# Editing an antibody against a Rothia XRE family regulator

The target is an XRE family transcriptional regulator from Rothia, possibly a single domain of it: MAEVEIIRGLSRAGVAKRYGITAGTISHREKHGHPLPEPDIIIGDGKARSSVGWSPAKYPELDLWNQGVQKSGPKPKK

The starting antibody Fv is: VH: QVQLQESGPGLVKPSETLSVTCTVSGGSVSDSDYLWGWIRQPPGKGLEWIGSILSNGFAFYNPSLKSRVTISVDTSKNQFSLKLSSVTAADTAVYYCARARLEFSGDVVVPVQLGFGHWGQGTLVTVSS VL: DIQMTQSPSTLSASVGDSVTITCRASQSISSALAWYQQKPGKAPKLLIYKASSLQSGVPSRFSGSGSGTEFTLTISSLQPDDFATYYCQQAYIFPYTFGQGTKLEIK

The predicted pose of the binder on its target:
Amino acid sequence: MAEVEIIRGLSRAGVAKRYGITAGTISHREKHGHPLPEPDIIIGDGKARSSVGWSPAKYPELDLWNQGVQKSGPKPKK
Amino acid sequence: QVQLQESGPGLVKPSETLSVTCTVSGGSVSDSDYLWGWIRQPPGKGLEWIGSILSNGFAFYNPSLKSRVTISVDTSKNQFSLKLSSVTAADTAVYYCARARLEFSGDVVVPVQLGFGHWGQGTLVTVSS
Amino acid sequence: DIQMTQSPSTLSASVGDSVTITCRASQSISSALAWYQQKPGKAPKLLIYKASSLQSGVPSRFSGSGSGTEFTLTISSLQPDDFATYYCQQAYIFPYTFGQGTKLEIK
């Protein structure tokens, strides 16, 4: 019986948590020409909470996106 | 039972916007168990996924179309639509709407897409002067 | 993006034969693969989803197998209705991508 491995990725909130920023910071970057990379997955439980998400395949692009707006290199995680 | 039908103009001039609407009957575009998709096929060629939309309006697009594409859902008319801007002859194709069932685990994780099980008959859109 | 490559591009066979069409993904897609049949002038028809699950209403002579990067569609005891073009499609991550197709022709 074939099964599809569960993809564990990031919601928009998950992206914010990964880089220690807020959802407002993401919106600000987007407004100023630095949008998130294109999402590649759906995340949800089949109810009104389904949204876009980023799989691990997108983590290199997300890392570059976050570094590109900082100008002084990656922020300390803690 | 569920039926999908594309409608739109068969001829579009270069540089203009191609617009196709999918009307759903026997089911609802508001059904969150489904992903609503647009796929195209140039004459004599293979299939290309254009994009898809969830009932709540979140959409996903093929990067190859360089953000020329917009997909929208109109729950009051039980329709979802495709707009493709700045068309060229390369956009001449049969345009299909389709829906794919999503299998959710009950956790907030990535659902499994079970294939596009229902398709419209397709509509040819020719881009020509 | 995940590229899907089908082989062969064209396959000739006779009624009663068994045939196998293969599909290879450029990276693992687990079992998130669908197979479609398409006849001229018609929309694709879903045959197999999740690599090996048979869609309702599809004859049991169609079967799918594989996971990861290598997948097969097998059609046993070919019928006249089976001569068509077959496409695989990965349904793992966006953008969804299709194989280039395999045309199954009558010999």

The site centers on the target's Asp40–Ile43 strand and the following Gly44–Ser50 loop, flanked by Ser51, Val52 and the N-terminal segment. Residues marked heavy or light are the antibody's, numbered sequentially along each chain; all others are the target's. Every structure and binding change here is a computational prediction, unconfirmed by measurement.

## 1. Heavy Phe104→Arg + heavy Gly106→Phe

In CDR-H3, heavy Phe104 lies against Gly44, Asp45 and Gly46, while heavy Gly106 grazes Asp45. Predicted binding goes down from the starting design. No reliable pose emerges, but a flat ring may suit this glycine-rich surface better than a flexible, charged side chain.

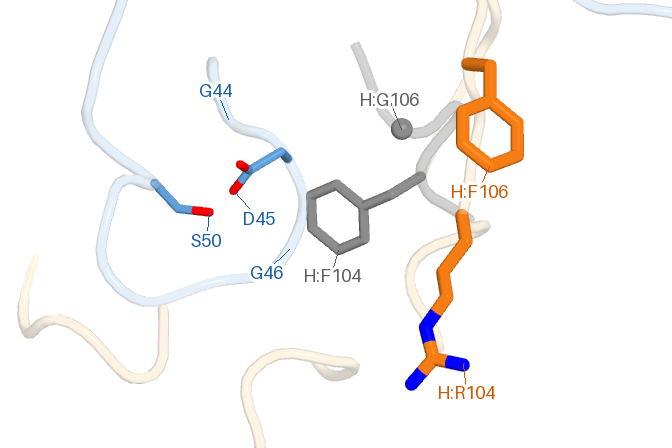
Heavy Phe104→Arg + heavy Gly106→Phe laid onto the earlier pose by Gly44–Gly46 and Ser50, with old side chains gray, new ones orange and target residues blue. The close-ups each come from a single predicted structure, whose polar contacts are dashed; the text follows the consensus of the predictions, so the two can differ.

## 2. Light Ser31→Asp + light Ile93→Phe

Light Ser31 hydrogen-bonds to the Glu3 backbone, and light Ile93 contacts Ile41. Modeling suggests that the pair loosens binding greatly. The pose is uncertain; repulsion near Glu3 and Glu5, or crowding at Ile41, could be responsible.

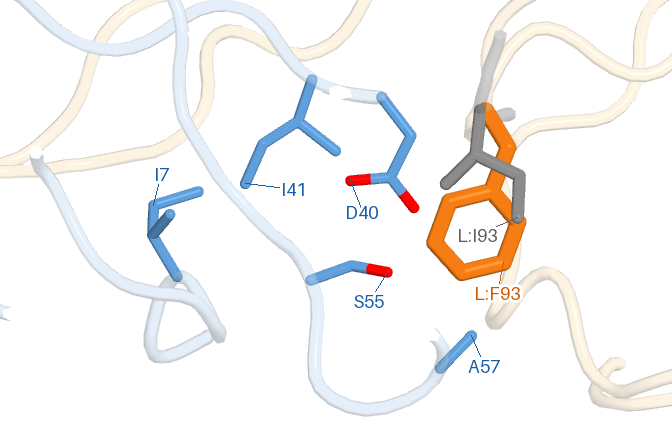
Light Ile93→Phe with Ile7, Asp40, Ile41, Ser55 and Ala57.

## 3. Light Phe94→Ile

Light Phe94 makes a backbone hydrogen bond with Asp40 and covers Asp40 through Ile42. Isoleucine weakens the predicted grip, and the complex cannot be placed with confidence. A shorter, branched side chain probably covers this strand less well.

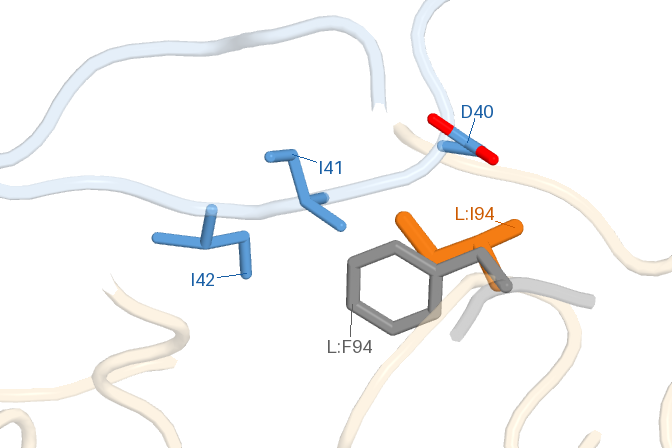
Light Phe94→Ile beside Asp40, Ile41 and Ile42.

## 4. Heavy Asp107→Tyr

Heavy Asp107 only brushes Gly44 and Asp45. The edit is predicted to disfavor binding and gives no dependable pose. Such marginal contacts do not explain the loss.

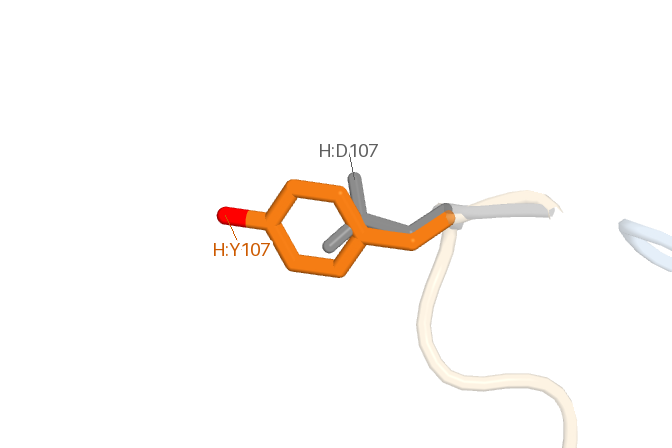
Heavy Asp107→Tyr, with no target residue close enough to draw.

## 5. Heavy Ser32→Gly + heavy Leu35→Phe

In CDR-H1, heavy Ser32 just reaches Gly46, and heavy Leu35 just reaches Ile42. This design is computed to perform worse than the start. With no trustworthy pose, a more flexible loop and crowding by the ring are both only possibilities.

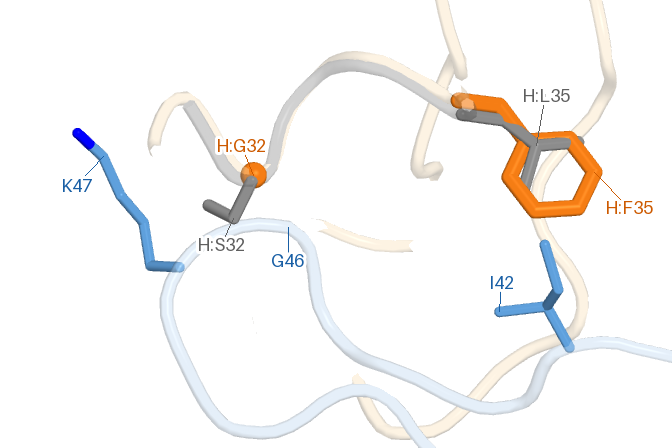
Heavy Ser32→Gly + heavy Leu35→Phe with Ile42, Gly46 and Lys47.

## 6. Heavy Phe60→Ser

Heavy Phe60, in CDR-H2, sits on a hydrophobic patch formed by Pro39, Ile41, Ile42 and Val52. Predicted binding falls. The pose is unresolved, but a small, polar serine would presumably leave that patch uncovered.

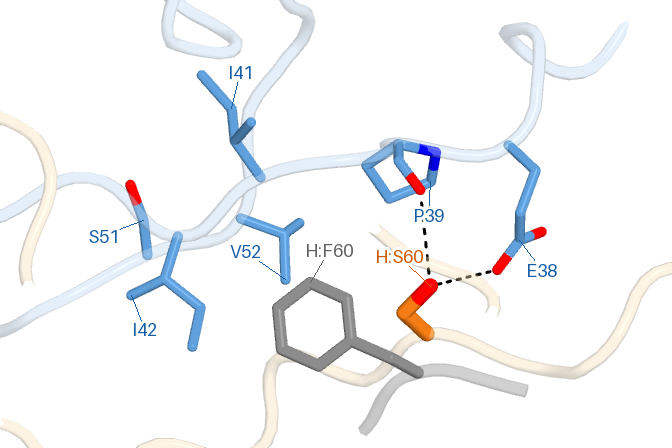
Heavy Phe60→Ser with Glu38, Pro39, Ile41, Ile42, Ser51 and Val52.

## 7. Heavy Val109→Pro + light Tyr92→Trp

Heavy Val109 touches Ile6 and shares a backbone hydrogen bond with Gly44; light Tyr92 rests on Ile7. The modeled complex suggests tighter binding, making this the best design so far.

Proline keeps the Gly44 bond, and heavy Val108 takes over Ile6. The tryptophan spans Val4, Glu5 and Ile7, while light Ala32 loses its packing on Val4. Broader aromatic coverage, a stiffer CDR-H3, or both may account for the gain.

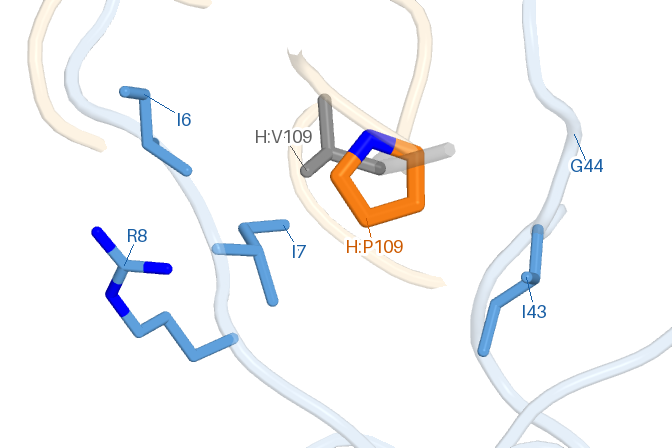
Heavy Val109→Pro with Ile6, Ile7, Arg8, Ile43 and Gly44.

## 8. Heavy Val110→Met + light Ala32→Pro

Heavy Val110 nestles against Ile7 and Ile41, and light Ala32 now skims Val4. Grafting these edits onto the best design so far sharply loosens its predicted grip. No convincing pose results. Methionine may be too long for the niche, or proline may distort CDR-L1.

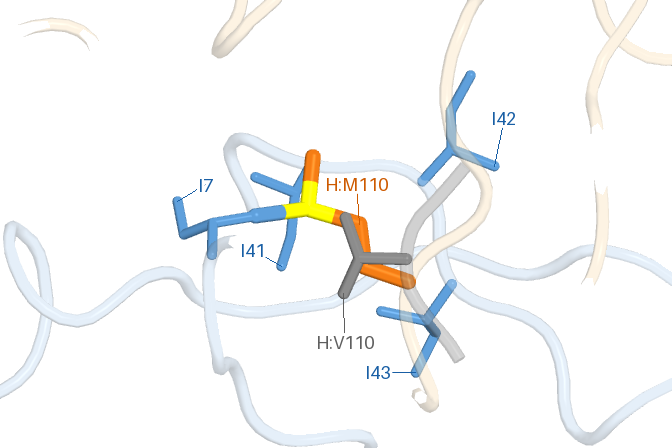
Heavy Val110→Met with Ile7 and Ile41–Ile43.

## 9. Heavy Leu54→Ile + heavy Pro111→Ala

Both residues contact Ile42, and heavy Leu54 also meets Ser50. The pair is predicted to favor binding and is carried forward.

The pose shifts. Heavy Ile54 touches Ile42 and Ser51, heavy Ser32 bonds to the Ala48 backbone, and heavy Ala111 gains a backbone hydrogen bond with Ile42. Alanine has the amide hydrogen that proline lacks, an attractive explanation, although neither edit is tested alone.

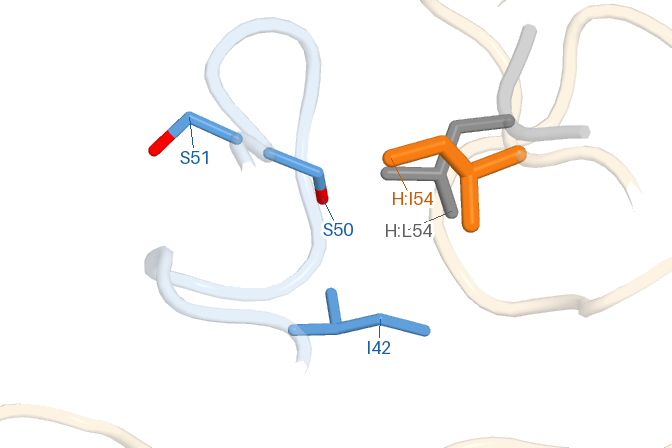
Heavy Leu54→Ile with Ile42, Ser50 and Ser51.

## 10. Heavy Ser32→Val + heavy Phe58→Ala

Heavy Ser32 holds the Ala48 backbone, and heavy Phe58 covers Pro39 and Val52. This design is computed to do worse than the best design so far. Valine has no hydroxyl and loses the hydrogen bond, while alanine hardly reaches Val52. Either loss could matter.

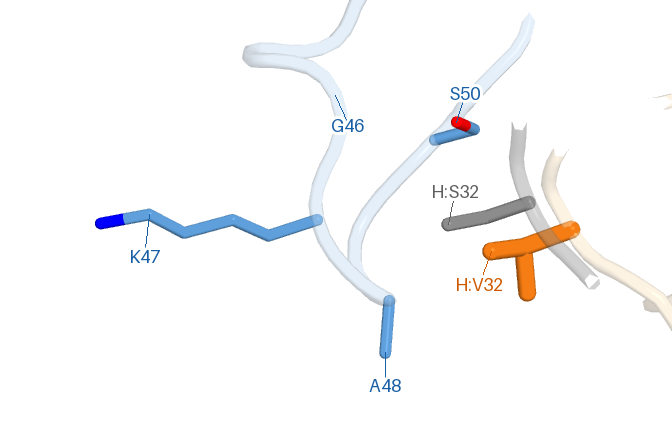
Heavy Ser32→Val with Gly46, Lys47, Ala48 and Ser50.

## 11. Heavy Phe60→Arg + light Ser30→Trp

Heavy Phe60 now spans Pro39 through Ile42 plus Val52, and light Ser30 bonds to the Glu5 backbone. Predicted binding drops steeply.

In a shifted pose, arginine retains only Pro39 and Val52, and tryptophan trades the hydrogen bond for packing on Glu5 and Ile6. As with serine at heavy 60, poor coverage of the hydrophobic patch is plausible, though the light edit may contribute.

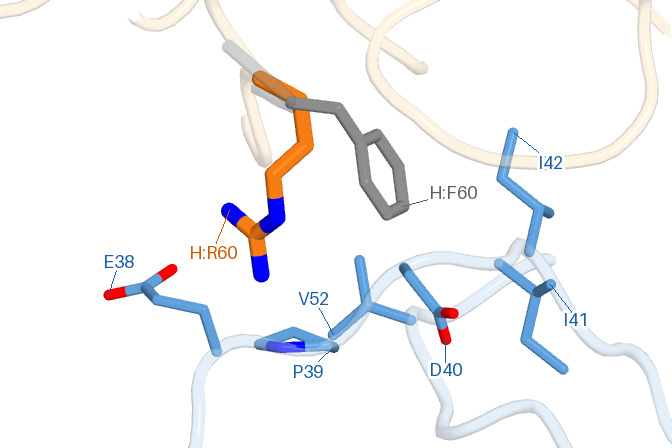
Heavy Phe60→Arg with Glu38–Ile42 and Val52.

## 12. Heavy Asp33→Asn + heavy Phe58→Tyr

Heavy Asp33 has no stable target contact; heavy Phe58 lies on Pro39 and Val52. Modeling suggests that the pair tightens binding, and it becomes the best design so far.

Tyrosine preserves the ring's packing and adds a hydrogen bond to Glu38. Asparagine meets Gly46 and bonds to its backbone, something its amide can do as a donor and a carboxylate cannot. Both plausibly help.

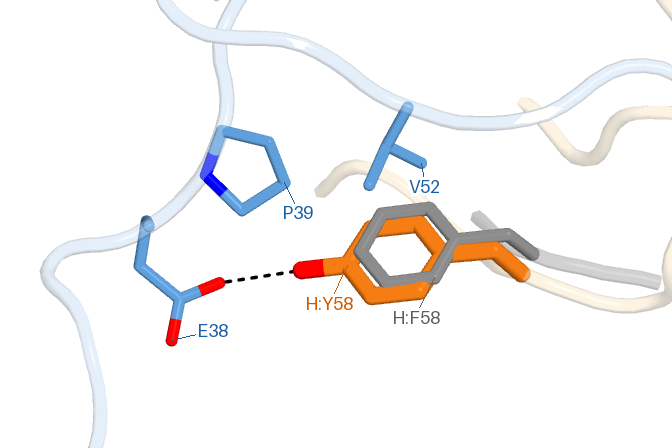
Heavy Phe58→Tyr with Glu38, Pro39 and Val52.

## 13. Light Tyr96→Ser

Light Tyr96, in CDR-L3, makes no lasting contact with the target. Serine improves the predicted grip and is kept. It makes no steady contact either, but heavy Val108 now touches Ile43. The effect looks indirect, perhaps because removing bulk lets CDR-H3 settle.

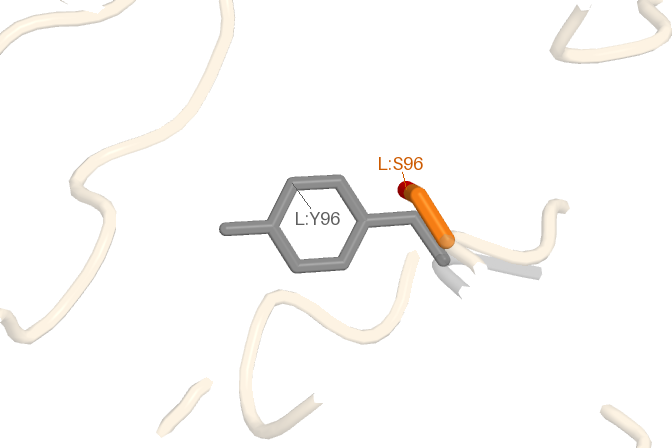
Light Tyr96→Ser, with no target residue near enough to show.

## 14. Heavy Tyr58→Met + heavy Ala111→Phe

Heavy Tyr58 engages Glu38, Pro39 and Val52, while heavy Ala111 touches Ile42 and pairs with its backbone. The edits are predicted to disfavor binding strongly.

Methionine contacts Ser51 and Val52 but gives up Glu38 and Pro39. Phenylalanine keeps the backbone bond and extends to Ile43 and Gly44, yet heavy Ser32 and Asn33 lose their hydrogen bonds to Gly46. The added bulk may displace that loop, compounding the loss of the ring at heavy 58.

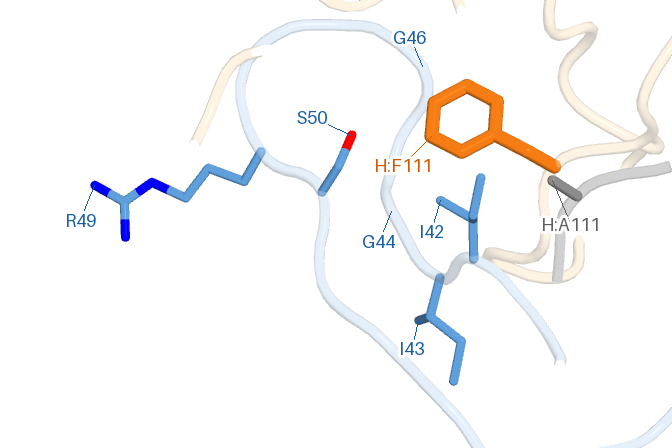
Heavy Ala111→Phe with Ile42–Gly44, Gly46, Arg49 and Ser50.

## 15. Heavy Asn56→Leu + light Ser31→Gln

Heavy Asn56 lies against Arg49 and Ser50 and bonds to the Ser50 backbone; light Ser31 uses its backbone to bond with Glu5. This design is computed to fare worse than the best design so far.

Leucine only grazes the loop, glutamine makes no steady contact, and heavy Ser55 also loses its bond to Ser50. Small polar residues seem better suited to both edges.

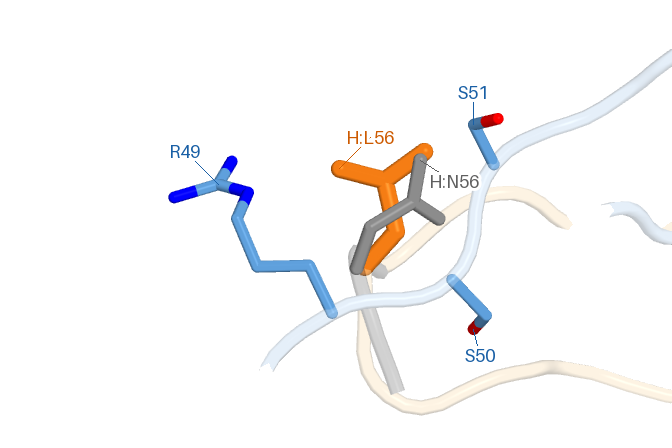
Heavy Asn56→Leu with Arg49, Ser50 and Ser51.

## What this target wants from a binder

Design 13 is the overall best, with a confidently modeled interface and far better predicted binding than the start. It carries heavy Asp33→Asn + Leu54→Ile + Phe58→Tyr + Val109→Pro + Pro111→Ala, and light Tyr92→Trp + Tyr96→Ser.

Its sequence is: VH: QVQLQESGPGLVKPSETLSVTCTVSGGSVSDSNYLWGWIRQPPGKGLEWIGSIISNGYAFYNPSLKSRVTISVDTSKNQFSLKLSSVTAADTAVYYCARARLEFSGDVPVAVQLGFGHWGQGTLVTVSS VL: DIQMTQSPSTLSASVGDSVTITCRASQSISSALAWYQQKPGKAPKLLIYKASSLQSGVPSRFSGSGSGTEFTLTISSLQPDDFATYYCQQAWIFPSTFGQGTKLEIK

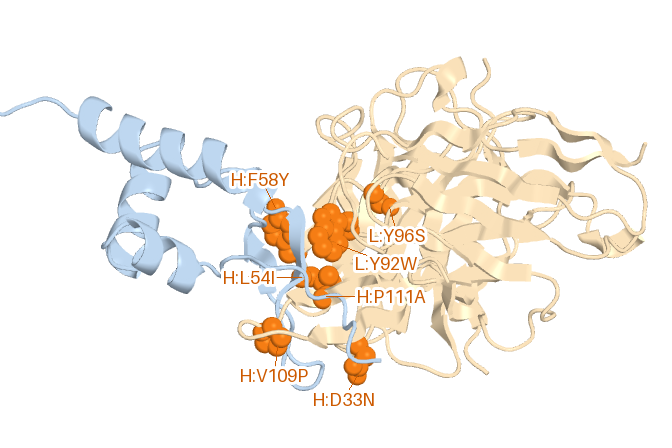
The final complex, with the target pale blue, the antibody pale orange and side chains that differ from the start as orange spheres.

The predictions favor backbone pairing along the central strand and just beyond it: light Phe94 with Asp40, heavy Ala111 with Ile42, and heavy Pro109 with Gly44. Around this they favor hydrophobic cover, with aromatic rings at heavy 58, 60 and 104 and light 92 and 94, and compact aliphatic side chains at heavy 54 and 110 and light 93.

At the rim, the models prefer hydrogen-bonding side chains. Heavy Ser32, Asn33, Ser55 and Asn56 hold the backbone of the Gly46–Ser50 loop, light Ser30 and Ser31 meet Glu5, and heavy Tyr58 and Lys66 engage Glu38, the latter through a salt bridge. Away from direct contact, serine is favored over tyrosine at light 96.

The predictions argue against replacing the contact rings with nonaromatic residues, putting tyrosine at heavy 107, adding bulk at heavy 110 or 111, or making the polar rim hydrophobic. The clearest evidence comes from the single edits at heavy 60 and 107 and light 94 and 96; the rest comes from pairs and is less certain.